# Side chains at the interface of a cupin minibinder

The surface this binder covers is a patch of strands and neighboring loops on a cupin domain-containing protein from Cyanobacteriota. It mixes nonpolar side chains, polar side chains and exposed backbone. The binder, a 68-residue miniprotein, meets it mainly with its first strand and its helix.

Target sequence: MTTQTLRTPKVLAAGEGDSFQMLSHTFTYKVTPEDTRGQWLMYEAADTFGNGAPLHSHPWEETFYILEGELQIQIGKRTCTVKAGDTVYFPEDVTHGFTICSETVRILVIMPAYADGFYREVSDKITSLPPHPEVFQAVAENHNLKLFI

Starting binder sequence: DWFPQKYFNGLKLIYIKTKAEDDNFYAEASSEDGKITESDKKFAESVVKKAAELLEIEGKVEIKYLEN

Backbone model:
């Protein structure tokens, strides 16, 4: 039996939402797992030149919508530059990575809600940079994320 | 058309940019201090080999080292 209780509406002003550090990234929740009853989430991610993500794959799909700045994207064997207004869709298990090539970047990131667990665990267990490789690899393995450092 | 990344060999920062072309994989490696030791070369080779594996490269893998 599915509940028919209405979900709580939400309006956030620019910059509002709970934030956390995940490695060098600042993530700000815009739509939380709780808002969607565990279906999906949306972060705003912010970071600066030269940062990014190494090549990796994971079971959850991931979508970027670029709000500000530019990134170099690796997705499969394809490399491309994306900028404000562009969308990148990473299907489940695709090998991908990115590097920020503007001074700053702001990105909307949309994922299934269960993906939150990986980003929260990284934030909780890795509080300094560069990350200790063994700790990062252990967290990745807990979430079936494949990478090397 | 290059994918630039930074890595740490111990505490030493190594820059490696890569490009897939015609089923081959090319990399250029440099370091923050402008010098590439044998330890750095072994490190870069392992990084590039793993990247090629993750991208399912079937052709040649070649690495160039840039020094100042």
């Amino acid at each position: 039996m599915t509940t028919q209780t209405l979900r709580t509406p939400k309006v956030l002003a620019a910059g509002e939402g709970d934030s956390f550090q995940m490695l060098s990234h600042t993530f700000t929740y815009k739509v939380t797992p709780e808002d969607t009853r565990g279906q999906w989430l949306m972060y705003e991610a912010a970071d600066t030149f030269g940062n990014g993500a190494p090549l990796h794959s994971h079971p959850w799909e991931e979508t970027f919508y670029i709000l500000e700045g530019e990134l170099q994207i690796q997705i499969g064997k394809r490399t491309c530059t994306v900028k404000a207004g562009d969308t990148v869709y990473f299907p489940e298990d695709v090998t991908h990575g990115f590097t920020i090539c503007s001074e700053t970047v702001r990105i909307l990131v949309i994922m299934p809600a269960y993906a939150d667990g990986f980003y929260r665990e990284v934030s909780d267990k890795i509080t300094s940079l560069p990350p200790h490789p063994e700790v990062f690899q252990a967290v990745a393995e807990n979430h079936n994320l494949k990478l090397f450092i | 058309d290059w994918f630039p990344q930074k890595y740490f060999n111990g505490l030493k920062l190594i820059y490696i940019k890569t490009k897939a072309e015609d089923d081959n994989f090319y990399a250029e490696a440099s370091s923050e201090d402008g010098k590439i030791t044998e330890s750095d070369k072994k490190f870069a080779e392992s990084v590039v080999k793993k990247a090629a594996e993750l991208l399912e490269i079937e052709g040649k893998v070649e690495i160039k080292y840039l020094e100042n």

All structures here are computed, and the changes in binding are estimated from them without any experimental test. Each step alters the best design so far and is compared with it.

## The binder's strands and nearby loops

Q: Step 1 is F3R/P4N. Binder Phe3 lies against target Leu55, Gln74, Gly97 and Phe98, while binder Pro4 touches target Gln72 and Thr99 and makes a backbone hydrogen bond to the latter. What happens when both become polar?

A: Predicted binding is about the same, and the starting design stays. Arg3 loses target Leu55 but reaches Gln72 and hydrogen-bonds to the backbone of Ala53. Asn4 keeps the backbone bond to target Thr99 and adds bonds to Gln72. The new polar contacts may offset the lost packing.

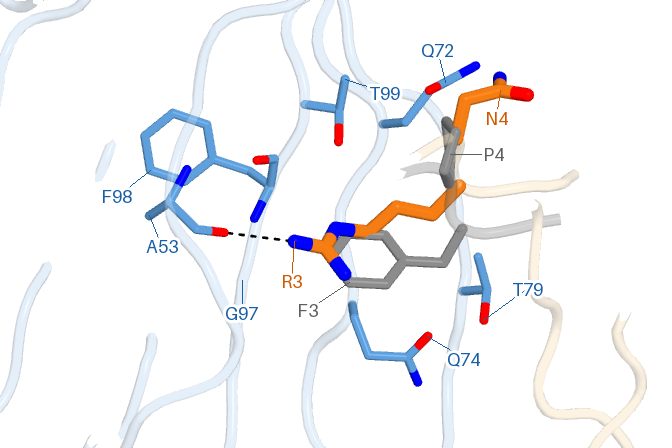
F3R/P4N near target Ala53, Gln72 and Thr99, with old side chains in gray, new ones in orange and target residues in blue. Dashes in these pictures mark polar contacts in a single prediction; the text goes by what most predictions agree on, which may be fewer bonds.

Q: Step 2 is K6R/A20V. Binder Lys6 hydrogen-bonds to target Asn51, and Ala20, on the binder's second strand, only grazes target Lys77. How do the larger side chains fare?

A: The variant is predicted to bind more tightly, and both substitutions are carried forward. Arg6 keeps the bond to target Asn51, rests against Gly50 and bonds to its backbone. Val20 settles against target Lys77, while binder Leu55 loses contact with target Gly76. Either substitution could account for the gain.

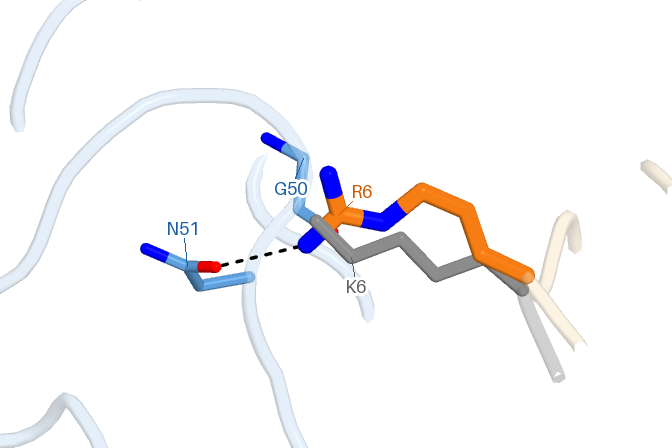
K6R beside target Gly50 and Asn51.

Q: Step 3, F3Y, adds a hydroxyl to the binder ring that sits among target Leu55, Gln74, Gly97 and Phe98. What does that addition do?

A: It is predicted to weaken binding. Tyr3 gains target Gln72 and Ile73 and a hydrogen bond to the backbone of Phe98, but leaves target Leu55. Accommodating the hydroxyl may draw the ring away from a useful nonpolar partner.

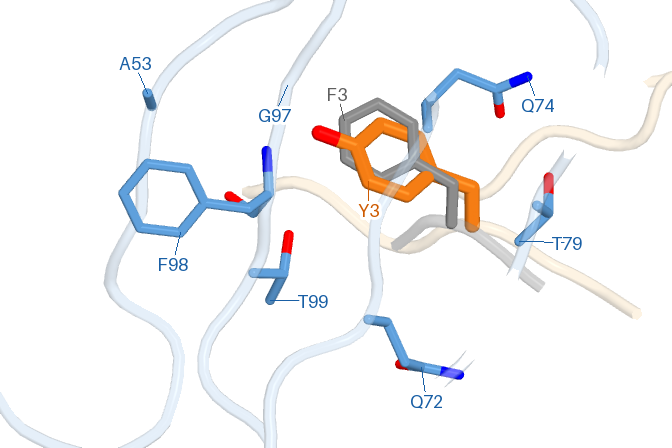
F3Y among target Gln72, Gln74, Gly97 and Phe98.

Q: Step 4, F3R/Q5P, replaces the same ring along with binder Gln5, which hydrogen-bonds to target Thr99 and the backbone of Ala53. How does the design respond?

A: It is far inferior by the score, and the model cannot place the binder with confidence. Proline lacks both glutamine's side-chain amide and a backbone NH, so it may disrupt the strand, but its effect cannot be separated from that of arginine.

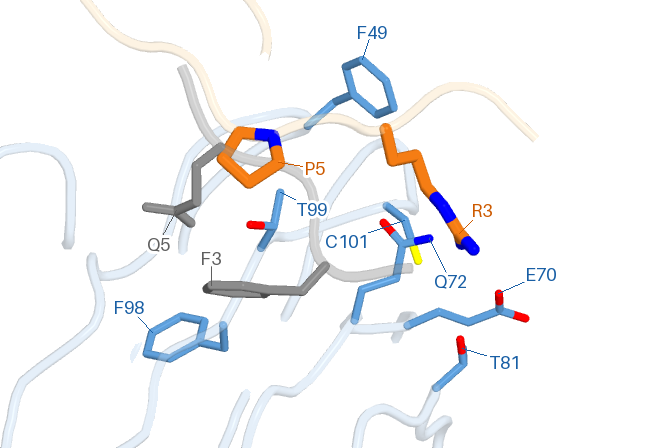
F3R/Q5P laid onto the earlier design's pose, near target Gln72, Phe98 and Thr99.

Q: Step 5 is P4L. Binder Pro4 rests against target Gln72 and Thr99, with a backbone bond to Thr99. What follows from a more flexible residue here?

A: Predicted binding hardly moves, so proline stays. Leu4 gives up the packing but makes backbone bonds to both target residues, and binder Trp2 and Phe3 also engage target Gln72. The backbone may matter more than the side chain at this position.

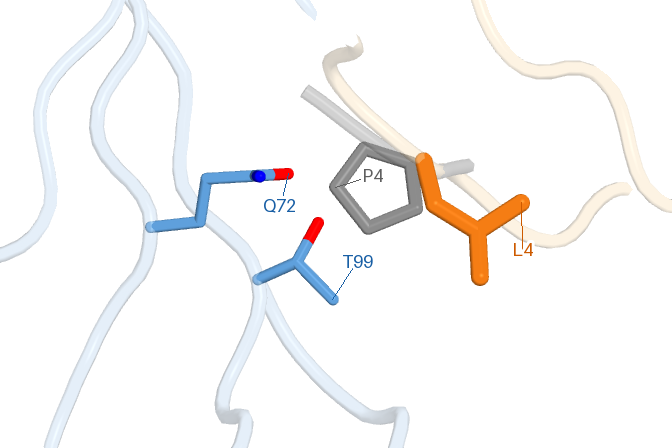
P4L beside target Gln72 and Thr99.

Q: Step 6, F3H, puts a smaller, polar ring where binder Phe3 meets target Leu55, Gln74, Gly97 and Phe98. How do the two rings compare?

A: The histidine variant is predicted to bind more weakly. His3 bonds to target Gln72 and keeps Gln74 and Phe98, but loses Leu55 and Gly97. Elsewhere, binder Arg6 loses its bond to target Asn51, and binder Leu54 parts from target Phe148. New hydrogen bonding apparently does not make up for these losses.

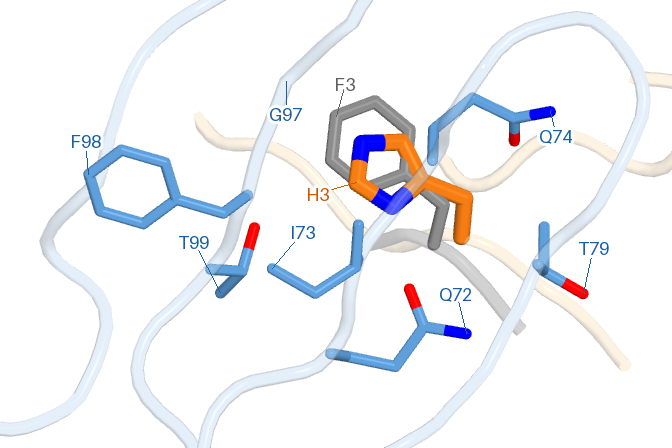
F3H among target Gln72, Gln74 and Phe98.

Q: Step 7 is Q5L/V20E. Binder Gln5 bonds to target Ala53 and Thr99, and binder Val20 leans on target Lys77. What comes of making one nonpolar and the other acidic?

A: The pair is inferior by the score. Leu5 touches target Gly52, Ala53, Pro54 and Thr99 without hydrogen bonding, and Glu20 touches target Lys77 without forming a salt bridge. Other contacts shift in both directions. Losing glutamine's bonds is a plausible cost, though either substitution could contribute.

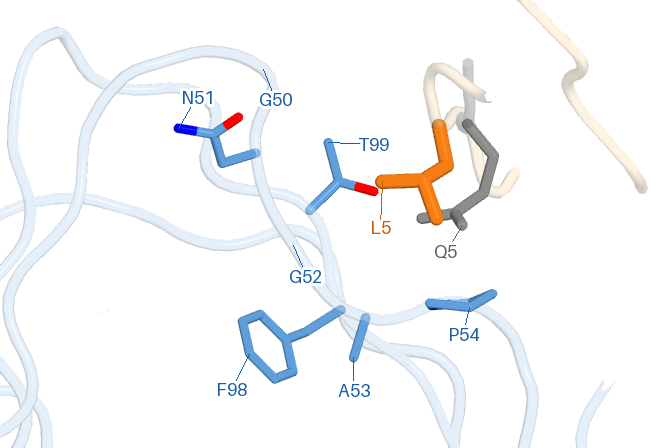
Q5L near target Gly52, Ala53, Pro54 and Thr99.

Q: Step 8, E32Q, removes the charge from binder Glu32, a loop residue with no consistent target contact. Does the charge matter?

A: The designs are about level by the score, and Glu32 stays. Gln32 also makes no lasting contact, so the position is probably too remote to have much influence.

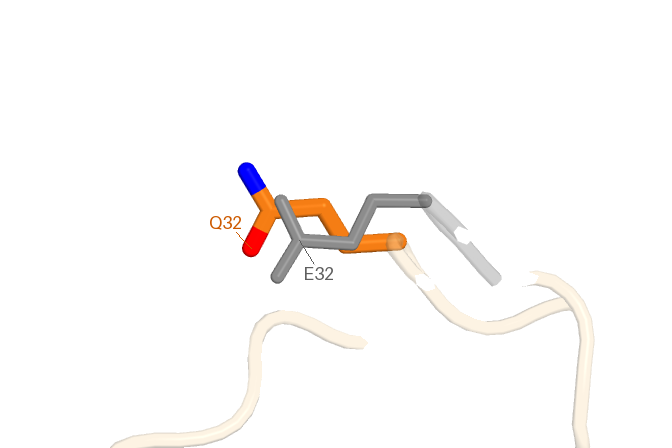
E32Q, with no target residue close enough to be drawn.

Q: Step 9, Q5T, keeps binder position 5 polar but shortens the side chain that bonds to target Ala53 and Thr99. What is the effect?

A: Threonine is predicted to weaken binding. It touches target Pro54 and makes neither hydrogen bond, although binder Tyr7 and Leu55 pick up target Ile149 and Gly76, respectively. Its hydroxyl probably lacks the reach of glutamine's amide.

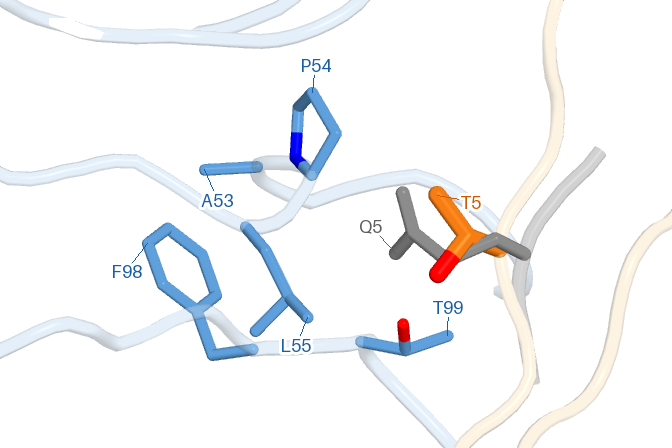
Q5T near target Ala53, Pro54 and Thr99.

Q: Step 10 is W2F/R6K. Binder Trp2 only brushes target Gln72 and Thr79, while binder Arg6 bonds to target Gly50 and Asn51. Where does this pair rank?

A: It is roughly equal by the score and is not kept. Phe2 is as peripheral as tryptophan, Lys6 scarcely reaches target Gly50, and binder Val47 loses target Phe148. Arginine's bonds therefore seem dispensable, which hints at a role for Val20 in step 2 without isolating it.

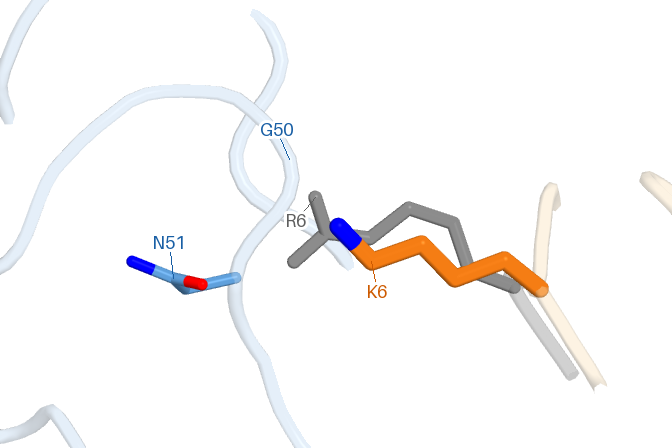
R6K beside target Gly50 and Asn51.

Q: Step 11, F3T, puts a short, branched side chain in place of the binder ring that spans target Leu55, Gln74, Gly97 and Phe98. What happens?

A: The variant is predicted to bind far more weakly, and no reliable bound arrangement emerges. Threonine is probably too small to cover this patch.

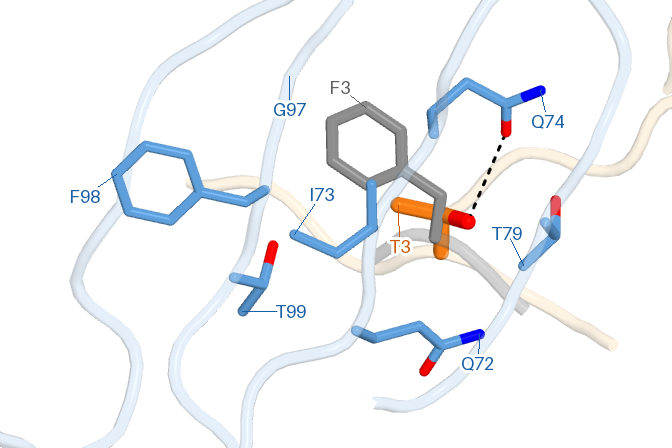
F3T with target Gln74, Gly97 and Phe98.

Q: Step 12 is V20Q. Binder Val20 sits against target Lys77. How does a longer, neutral, polar side chain do there?

A: It is far inferior by the score, and the binder's placement becomes uncertain. Valine may suit both the binder strand and the hydrocarbon stem of the lysine. Yet the similarly sized glutamate keeps that contact in step 7, so the size of this loss is unexplained.

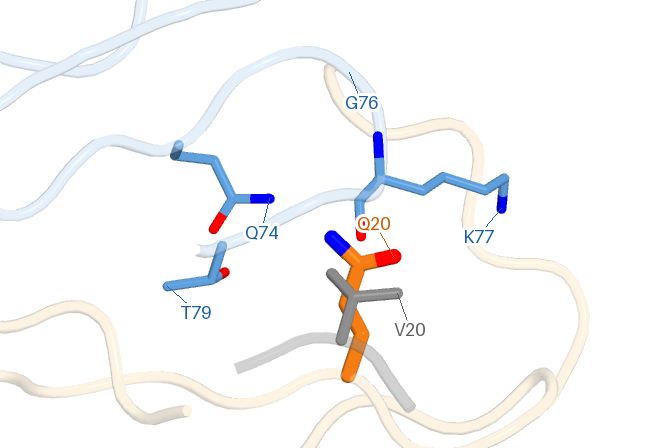
V20Q with target Gln74, Gly76, Lys77 and Thr79.

Q: Step 13 makes Q5L alone, removing the binder amide that bonds to target Ala53 and Thr99. What does leucine do with Val20 in place?

A: Binding is predicted to weaken. Leu5 touches target Pro54, binder Phe3 gains target Gln72, and binder Arg6 loses its bond to target Gly50. Together with the threonine result, this suggests that position 5 needs both length and hydrogen-bonding ability.

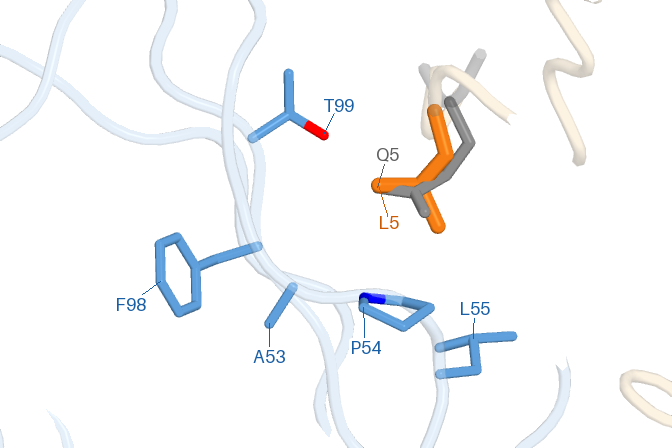
Q5L near target Ala53, Pro54, Leu55 and Thr99.

Q: Step 14 makes F3R alone, again replacing the binder ring against target Leu55, Gln74, Gly97 and Phe98. How does arginine fare in this setting?

A: It is predicted to weaken binding greatly. Arg3 lies along target Gln72 and Gln74 and bonds to Thr99, leaving Leu55, Gly97 and Phe98. Binder Arg6 loses its hydrogen bonds, and binder Leu54 loses target Phe148. In step 1, with different residues at binder positions 4, 6 and 20, arginine retains more of the ring's contacts, so tolerance for it seems to depend on its surroundings.

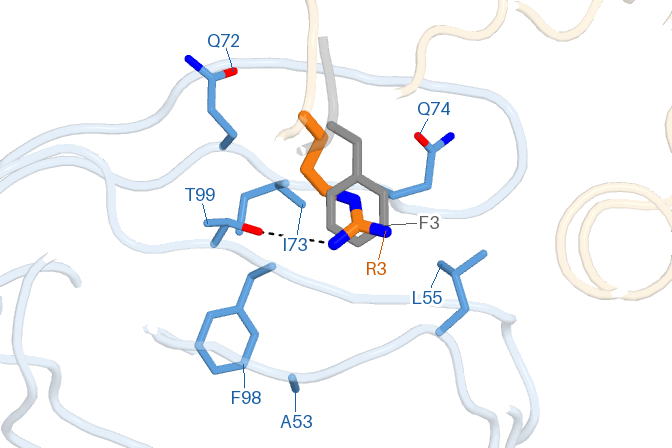
F3R among target Leu55, Gln72, Gln74, Phe98 and Thr99.

## The face of the binder's helix

Q: Step 15 is A51N. Binder Ala51 makes only glancing contact with target Leu55 and Phe148. What does a larger, polar residue do beside these nonpolar ones?

A: The variant is superior by the score and becomes the best design so far. Binder Asn51 now rests against target Leu55. No new hydrogen bond appears, so the benefit may come from filling space that alanine leaves open.

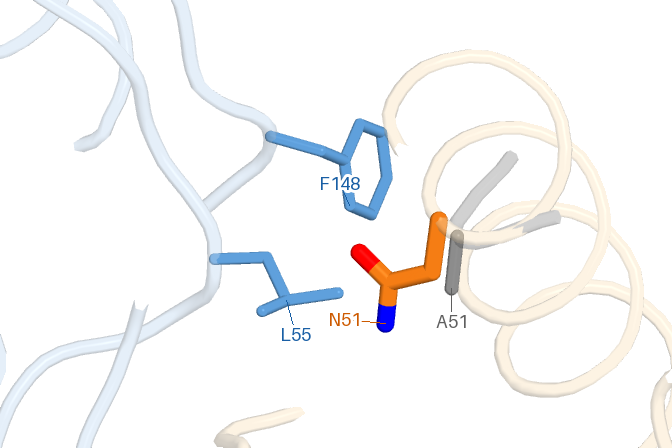
A51N beside target Leu55 and Phe148.

Q: Step 16 is K50F. Binder Lys50 lies against target Phe148. What follows when an aromatic ring replaces the charged chain?

A: The substitution is predicted to strengthen binding greatly and is carried forward. Phe50 covers target Lys146, Leu147 and Phe148, and binder Tyr7 gains target Pro54 and Phe148. Binder Gln5 trades its earlier hydrogen bonds for bonding to the backbone of target Leu55. The ring probably buries more nonpolar surface on this loop, though the rearranged strand contacts may contribute too.

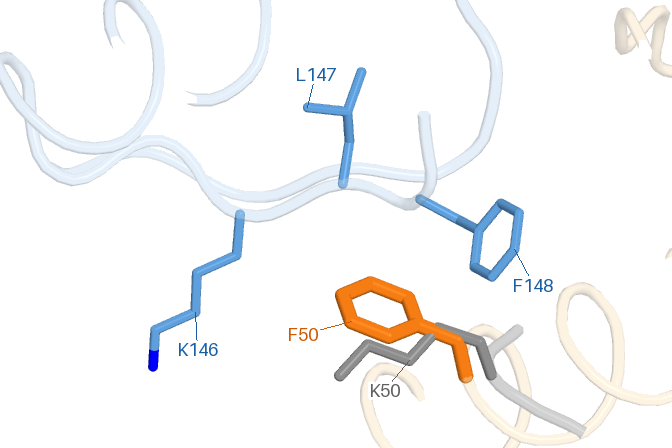
K50F beside target Lys146, Leu147 and Phe148.

## The binder's amino terminus

Q: Step 17 is D1S. Binder Asp1 just skims target Thr79. What does removing its negative charge change?

A: Predicted binding is essentially unchanged, and Asp1 stays. Ser1 makes the same faint contact, while binder Trp2 loses a backbone bond to target Gln72. This edge of the interface appears to contribute little.

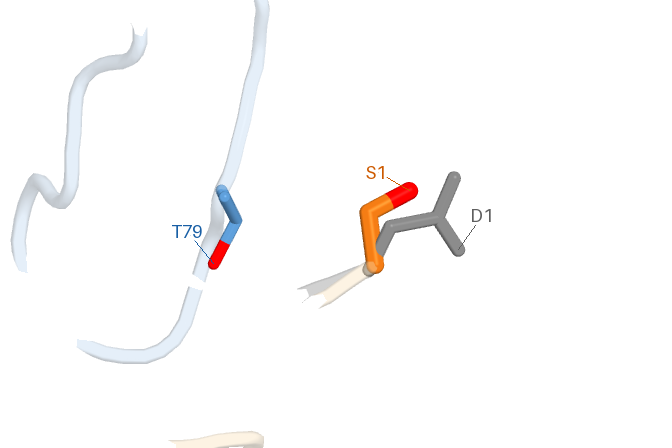
D1S near target Thr79.

## The interface as a whole

The best design overall comes from step 16. It carries K6R/A20V/K50F/A51N and is predicted to bind far more tightly than the start.

Final binder sequence: DWFPQRYFNGLKLIYIKTKVEDDNFYAEASSEDGKITESDKKFAESVVKFNAELLEIEGKVEIKYLEN

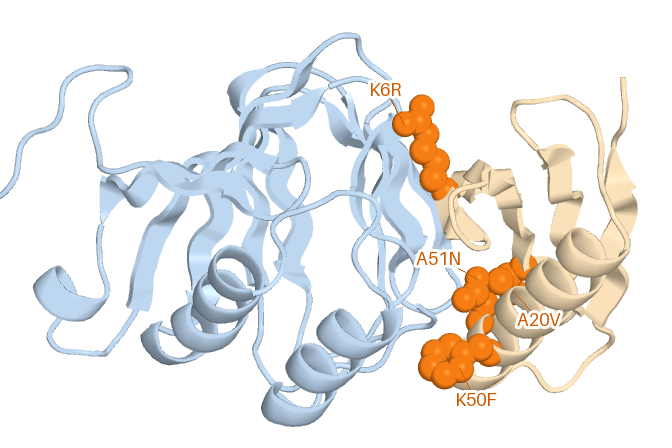
The whole final complex, with the target in pale blue, the binder in pale orange and the side chains that differ from the start as orange spheres.

On the binder's first strand, the predictions favor phenylalanine at position 3, against the patch around target Leu55, Gly97 and Phe98, and glutamine at position 5, long enough to hydrogen-bond to the target's backbone. On the second strand they favor a compact, nonpolar valine at position 20, beside target Lys77. On the helix they favor an aromatic ring at position 50, over the target loop from Lys146 to Phe148, and asparagine over alanine at position 51, reaching target Leu55. Binder positions 1, 2, 4, 6 and 32 appear tolerant of the substitutions tried, though some are tested only in pairs.

The predictions argue against tyrosine, histidine, threonine and, in most settings tried, arginine at position 3. They also disfavor leucine, threonine and possibly proline at position 5, and glutamine at position 20. In these models, an added hydrogen bond is seldom enough to pay for pulling a ring away from its nonpolar partners.